# Editing a nanobody at the FKBP1A pocket

The surface this nanobody covers on the peptidyl-prolyl isomerase FKBP1A is a hydrophobic pocket and its rim. Strands and a short helix line the cavity with aromatic side chains, while the edge mixes charged residues with nonpolar stretches of loop.

Target sequence: MGVQVETISPGDGRTFPKRGQTCVVHYTGMLEDGKKFDSSRDRNKPFKFVLGKQEVIRGWEEGVAQMSVGQRAKLTISPDYAYGATGHPGIIPPNATLIFDVELLKLE

Starting nanobody: QLQLVESGGGLVQAGGSMRLSCAASGTIDEIIVGWHRQAPGKQRELVAKINWGRTYYDDSVKGRFTISRDNTKNTVYLQMNSLKVEDTAVYYCAAGRLLRPNSKYWGQGTQVTVSS

The structures and binding changes here all come from computation, and none is measured. Numbering runs sequentially along each chain, without an antibody scheme.

At the start, the binder's CDR3 puts Leu99 into the pocket, with Leu98 alongside, while CDR1 and CDR2 meet the rim. Every edit is to the binder, and each trial is compared with the baseline, the best design so far.

## Trial 1: phenylalanine at 54

With phenylalanine in place of Arg54, predicted binding is essentially unaltered. The arginine hydrogen-bonds to the backbone of target Lys36 but sits near the like charge of Lys35. The ring instead rests against target Lys36 and Phe37, apparently an even trade. Arg54 stays.

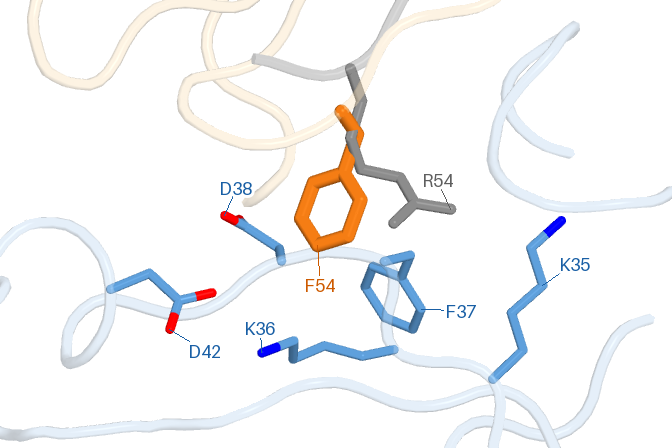
Phenylalanine (orange) in place of Arg54 (gray), with target residues including Lys35, Lys36 and Phe37 in blue. The close-ups each come from a single predicted structure, whose polar contacts are dashed; the discussion ignores those that don't recur across predictions.

## Trial 2: phenylalanine at 29, leucine at 56

Given phenylalanine in place of Asp29 and leucine in place of Tyr56, the nanobody is predicted to bind less readily. Asp29 only grazes target Arg43 and Lys45, while Tyr56 lies against target Gly90. The variant cannot be placed reliably, so contacts do not explain the loss. Neither edit is kept.

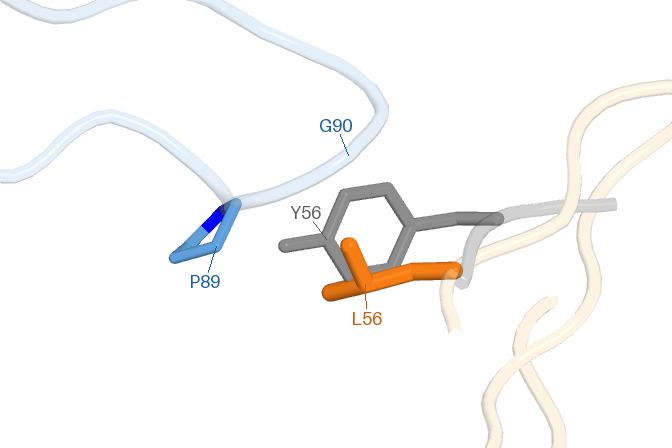
Leucine in place of Tyr56, beside target Pro89 and Gly90.

## Trial 3: glycine at 97

With glycine in place of Arg97, the modelled binder holds on about as tightly as the baseline. A marginal contact with target Phe47 goes, and binder Asn51 settles against target Ile91. The arginine seems to contribute little, and the baseline stands.

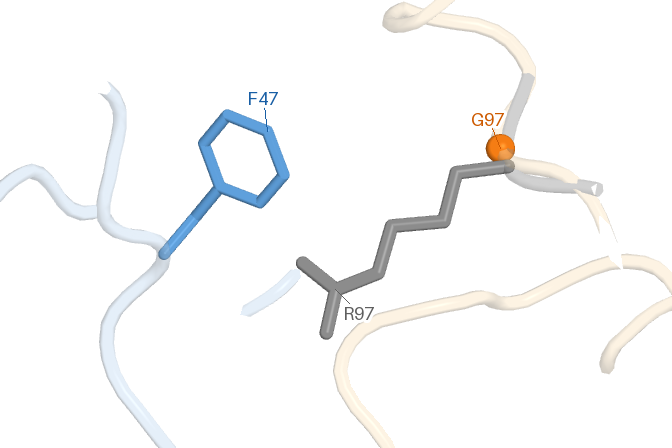
Glycine in place of Arg97, near target Phe47.

## Trial 4: phenylalanine at 51

For phenylalanine in place of Asn51, the prediction is far better. The asparagine hardly reaches target Phe37 and Ile91, whereas the ring packs against Asp38 and Ile91, probably filling vacant space on the rim. Elsewhere, binder Glu30 gains a salt bridge to target Arg43 and binder Lys49 meets target Pro89, although binder Leu98 leaves target Asp38. This becomes the baseline.

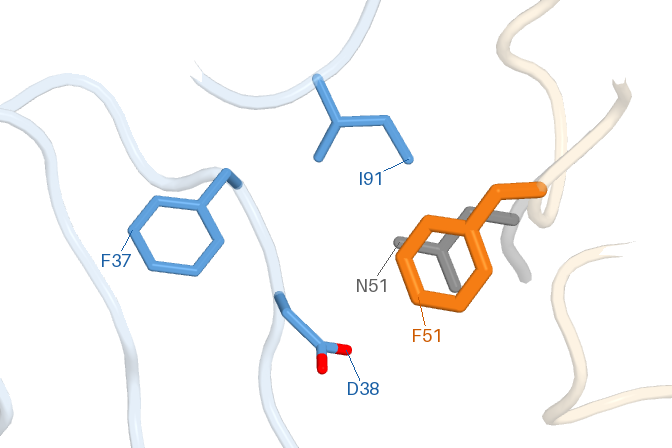
Phenylalanine in place of Asn51, with target Phe37, Asp38 and Ile91.

## Trial 5: tyrosine at 99

With tyrosine in place of Leu99, predicted binding is greatly reduced. The leucine nests among target Tyr27, Phe47, Ile57, Trp60 and Phe100. Tyrosine keeps the backbone hydrogen bond to target Ile57, reaches Phe37 and bonds to Asp38, but stops packing against Phe47 and Ile57. Binder Arg100 also loses target Phe47. The pocket appears to suit leucine's shape better, and Leu99 stays.

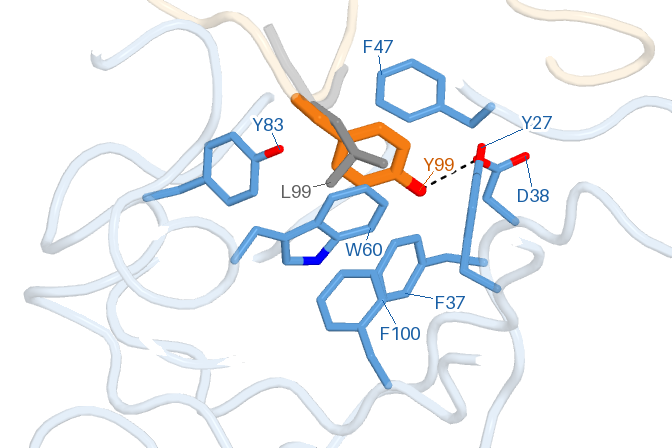
Tyrosine in place of Leu99, among target Tyr27, Asp38, Phe47 and Trp60.

## Trial 6: glutamate at 99, alanine at 102

Carrying glutamate in place of Leu99 and alanine in place of Asn102, the nanobody is expected to bind far less readily. No dependable pose emerges. Burying a charge among aromatic rings is a likely cost, but Asn102's hydrogen bond to the backbone of target Gln54 may matter too. Both edits are dropped.

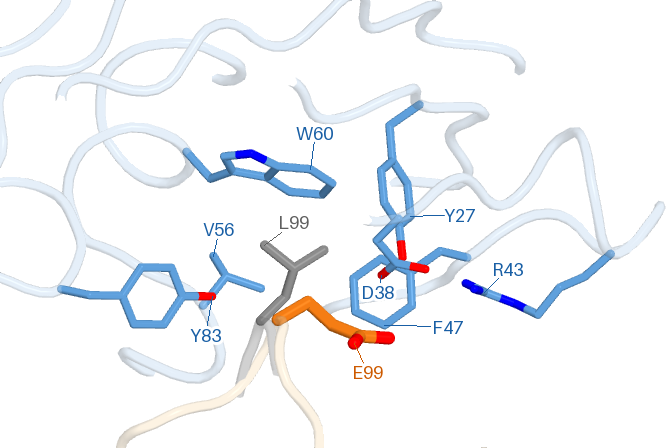
Glutamate in place of Leu99, among target Tyr27, Phe47, Trp60 and Tyr83.

## Trial 7: lysine at 100, valine at 101

With lysine in place of Arg100 and valine in place of Pro101, the computed grip is about as tight as the baseline's. Lysine preserves the arginine's contacts with target Phe47, Glu55 and the Lys48 backbone, and adds target Phe49. Valine exchanges proline's packing against target Val56 and Ile57 for a backbone hydrogen bond to Glu55. Gains and losses may cancel, and the pair is not kept.

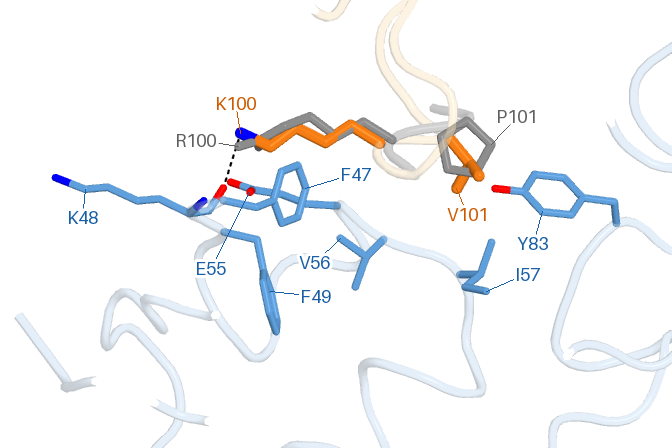
Lysine in place of Arg100 and valine in place of Pro101, with target Phe47, Phe49, Glu55 and Ile57.

## Trial 8: valine at 51, phenylalanine at 54

For valine in place of Phe51 and phenylalanine in place of Arg54, the prediction is far worse. There is no trustworthy pose to inspect. Since Phe54 alone made little difference earlier, suspicion falls on losing the ring against target Asp38 and Ile91. The baseline stands.

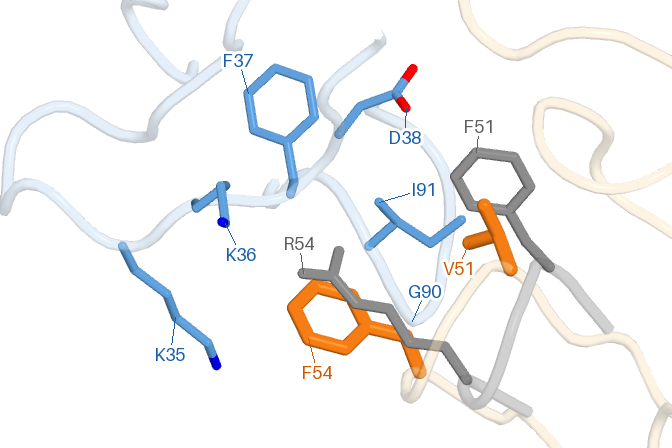
Valine in place of Phe51 and phenylalanine in place of Arg54, with target Lys36, Phe37, Asp38 and Ile91.

## Trial 9: glutamate at 53

With glutamate in place of Gly53, predicted binding is much the same. Neither residue makes a lasting contact with the target, which probably explains the indifference. Gly53 stays.

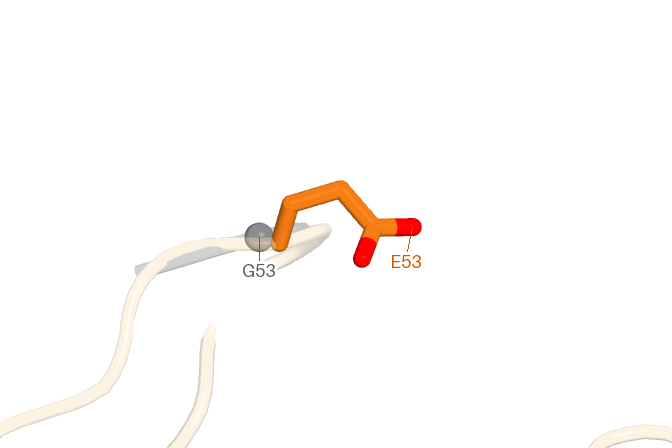
Glutamate in place of Gly53, with no target residue close enough to draw.

## Trial 10: tyrosine at 52, valine at 99

Given tyrosine in place of Trp52 and valine in place of Leu99, the modelled nanobody binds less readily. Tyrosine stays against target Arg43 and adds a hydrogen bond to it. Valine sits in the pocket but no longer packs against target Ile57, though the backbone bond survives. Its shorter reach may be the cost, but the edits are not separated, and neither is kept.

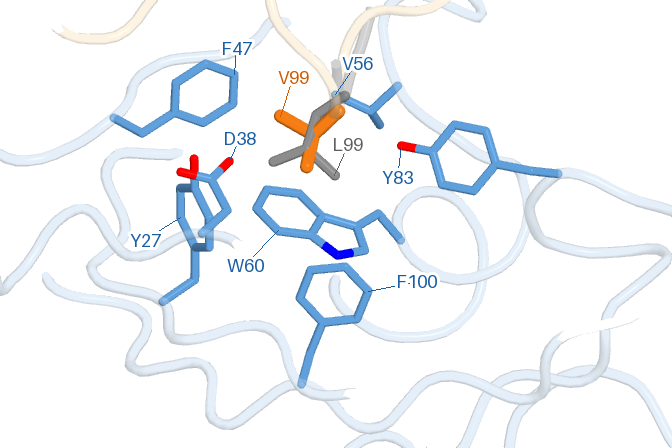
Valine in place of Leu99, among target Tyr27, Phe47, Trp60 and Phe100.

## Trial 11: leucine at 56, asparagine at 99

With leucine in place of Tyr56 and asparagine in place of Leu99, the binder is predicted to hold on far more loosely than the baseline. The edits remove a ring from target Pro89 and Gly90 and offer the oily pocket a polar amide. Either could hurt, and the pose is too uncertain to say more. Both are discarded.

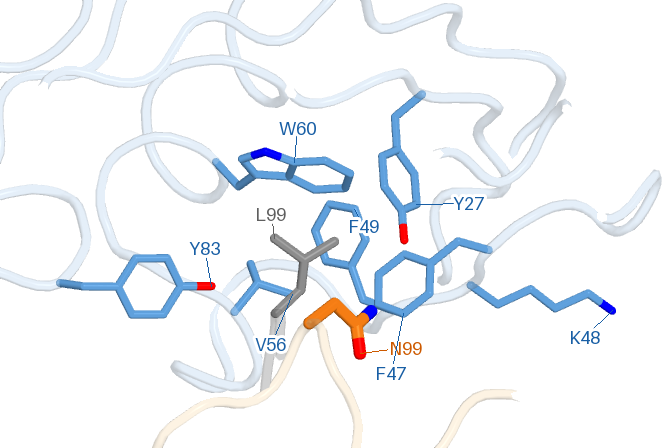
Asparagine in place of Leu99, laid onto the earlier design's pose among target Tyr27, Phe47 and Trp60.

## Trial 12: glutamate at 29, lysine at 100

For glutamate in place of Asp29 and lysine in place of Arg100, the prediction is better. Lysine retains the salt bridge to target Glu55, the bond to the Lys48 backbone and the contact with Phe47, adding packing against target Phe49 and Glu55. Neither acid at 29 engages the target steadily, and binder Glu30 loses its bridge to target Arg43.

The lysine's fit is a plausible cause, but it is not isolated, and it brought no net gain alongside Val101. Both edits enter the baseline.

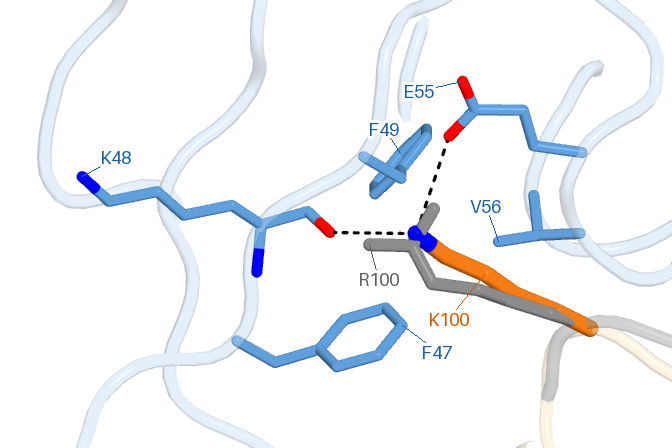
Lysine in place of Arg100, with target Phe47, Lys48, Phe49 and Glu55.

## Trial 13: methionine at 97, glutamine at 99

With methionine in place of Arg97 and glutamine in place of Leu99, predicted binding is reduced. Methionine lies against target Phe47, which arginine only brushes. Glutamine keeps the backbone bond but gives up packing against target Ile57 and Phe100, suggesting a poorer match to the nonpolar cavity. Neither edit is kept.

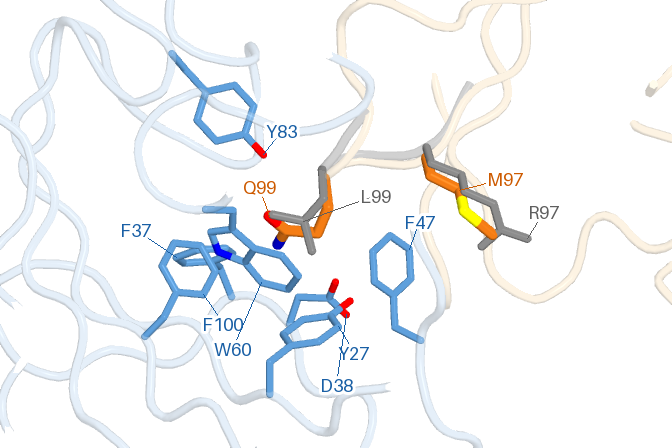
Methionine in place of Arg97 and glutamine in place of Leu99, with target Tyr27, Phe47, Trp60 and Phe100.

## Trial 14: tryptophan at 30, arginine at 49

Carrying tryptophan in place of Glu30 and arginine in place of Lys49, the nanobody is expected to bind less readily. Tryptophan leans on target Arg43 but forfeits the salt bridge to Lys45. Arginine holds target His88 yet loses the lysine's packing and backbone hydrogen bond at Pro89. Either loss could account for the result, and the baseline stands.

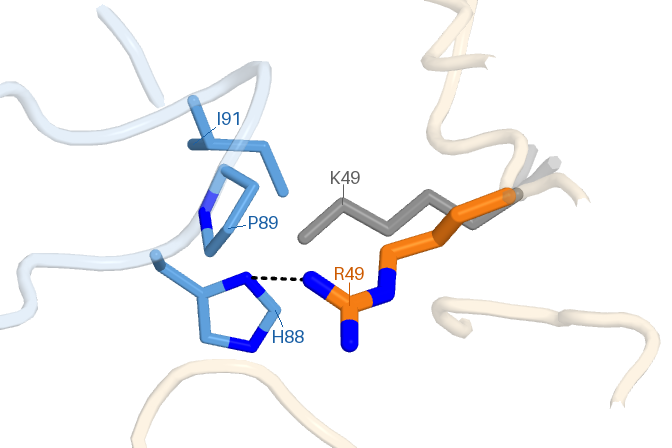
Arginine in place of Lys49, beside target His88, Pro89 and Ile91.

## Trial 15: leucine at 56

With leucine in place of Tyr56 on its own, the computed grip is looser than the baseline's. Tyrosine covers target Pro89 and Gly90, while leucine reaches only Pro89. Binder Lys49 also stops packing against target His88 and Pro89, so the flat ring may both cover this loop and support its neighbour. Tyr56 stays.

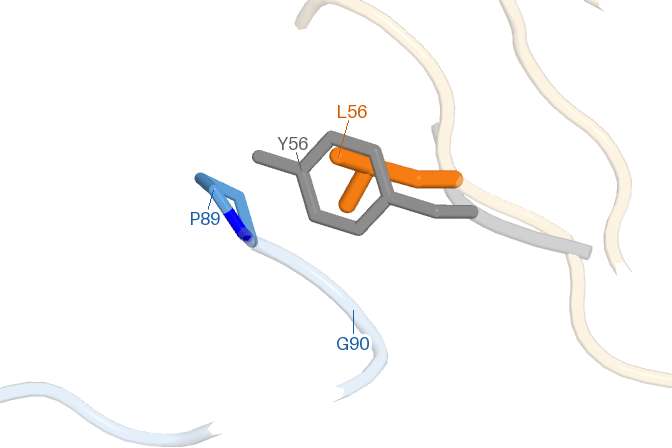
Leucine in place of Tyr56, with target Pro89 and Gly90.

## Trial 16: asparagine at 54, tryptophan at 101

For asparagine in place of Arg54 and tryptophan in place of Pro101, the prediction is far worse. Asparagine loses the arginine's packing and backbone hydrogen bond at target Phe37. Tryptophan engages target His88 instead of proline's partners, Ile57 and Tyr83, perhaps because it is too bulky for that seat. The blame cannot be divided, and both edits are dropped.

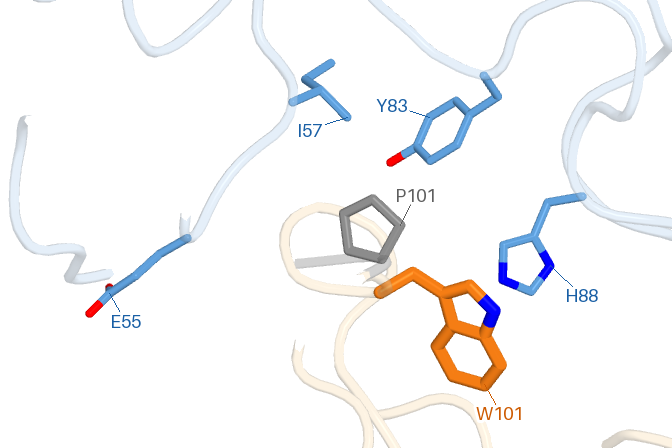
Tryptophan in place of Pro101, with target Ile57, Tyr83 and His88.

## Trial 17: isoleucine at 51

With isoleucine in place of Phe51, predicted binding is reduced. Isoleucine loses target Asp38 and only skims Ile91, which also loses its contact with binder Ile32. Binder Trp52 picks up target Asp38, apparently without compensating. Taken with asparagine and valine, this suggests the site needs the ring's reach, beyond simple hydrophobicity. Phe51 stays.

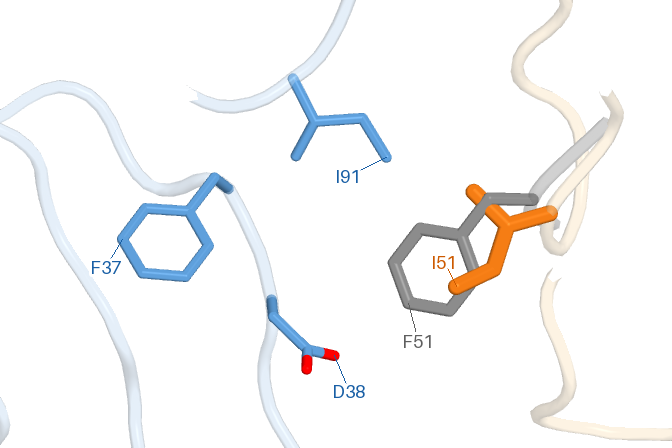
Isoleucine in place of Phe51, with target Phe37, Asp38 and Ile91.

## Trial 18: aspartate at 30, leucine at 52

Given aspartate in place of Glu30 and leucine in place of Trp52, the nanobody is predicted to bind more readily. Where glutamate pairs with target Lys45, aspartate bridges to both Arg43 and Lys45. Leucine sits against target Asp38, whereas tryptophan lay on Arg43. Removing the indole may free that arginine for the acid, though neither edit is tested alone. Both enter the baseline.

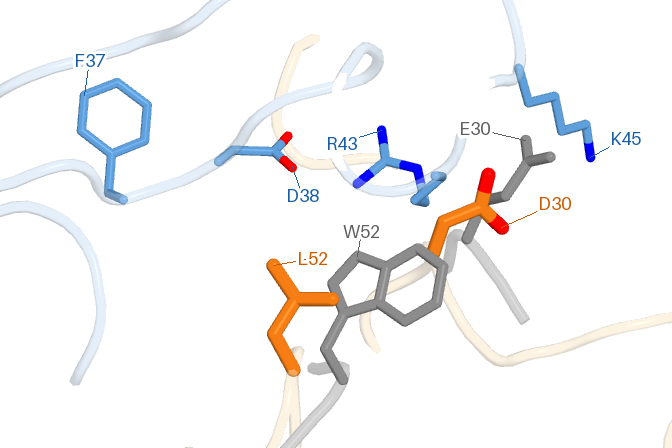
Aspartate in place of Glu30 and leucine in place of Trp52, with target Asp38, Arg43 and Lys45.

## Trial 19: glycine at 49, glutamate at 101

With glycine in place of Lys49 and glutamate in place of Pro101, the modelled binder holds on far more loosely than the baseline. Glycine abandons the hydrogen bonds and packing at target His88 and Pro89. Glutamate makes only glancing contacts where proline sat against target Ile57 and Tyr83. Both losses probably contribute, despite binder Leu46 now meeting target Pro89. Neither edit is kept.

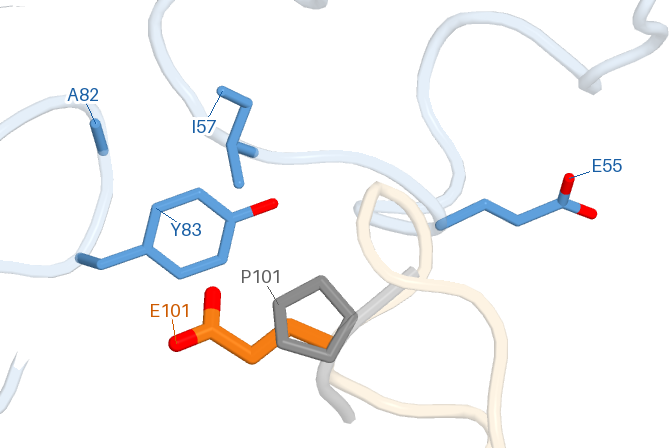
Glutamate in place of Pro101, near target Glu55, Ile57, Ala82 and Tyr83.

## The resulting design

The best design comes from trial 18 and is predicted to bind far better than the start, with a confidently modelled interface. Its new residues are Glu29, Asp30, Phe51, Leu52 and Lys100.

Final sequence: QLQLVESGGGLVQAGGSMRLSCAASGTIEDIIVGWHRQAPGKQRELVAKIFLGRTYYDDSVKGRFTISRDNTKNTVYLQMNSLKVEDTAVYYCAAGRLLKPNSKYWGQGTQVTVSS

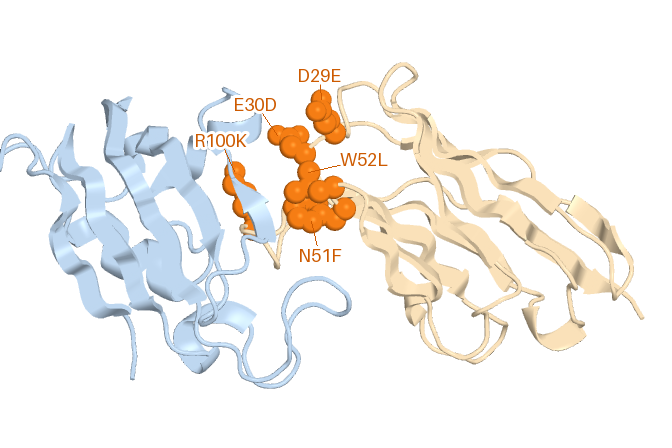
The final complex, with the target pale blue, the binder pale orange and side chains that differ from the start as orange spheres.

## What FKBP1A wants from a binder

In the pocket, the predictions favor leucine at binder position 99, its backbone bonded to target Ile57. Every variant with a larger, shorter, polar or charged residue there fares worse, although only tyrosine is tested alone. Binder Leu98, never edited, and Pro101 supply neighbouring nonpolar contacts, while Lys100 combines packing with a salt bridge to target Glu55.

On the rim, the clearest preferences are aromatic: binder Phe51 against target Asp38 and Ile91, and binder Tyr56 over target Pro89 and Gly90. Paired edits more tentatively favor lysine at 49 facing target His88 and Pro89, and aspartate at 30 facing target Arg43 and Lys45, accompanied by leucine at 52. Binder positions 53, 54 and 97 tolerate the single edits tried.

The predictions argue against exchanging the rings at 51 and 56 for aliphatic side chains, or giving up close nonpolar packing in the pocket for an extra hydrogen bond.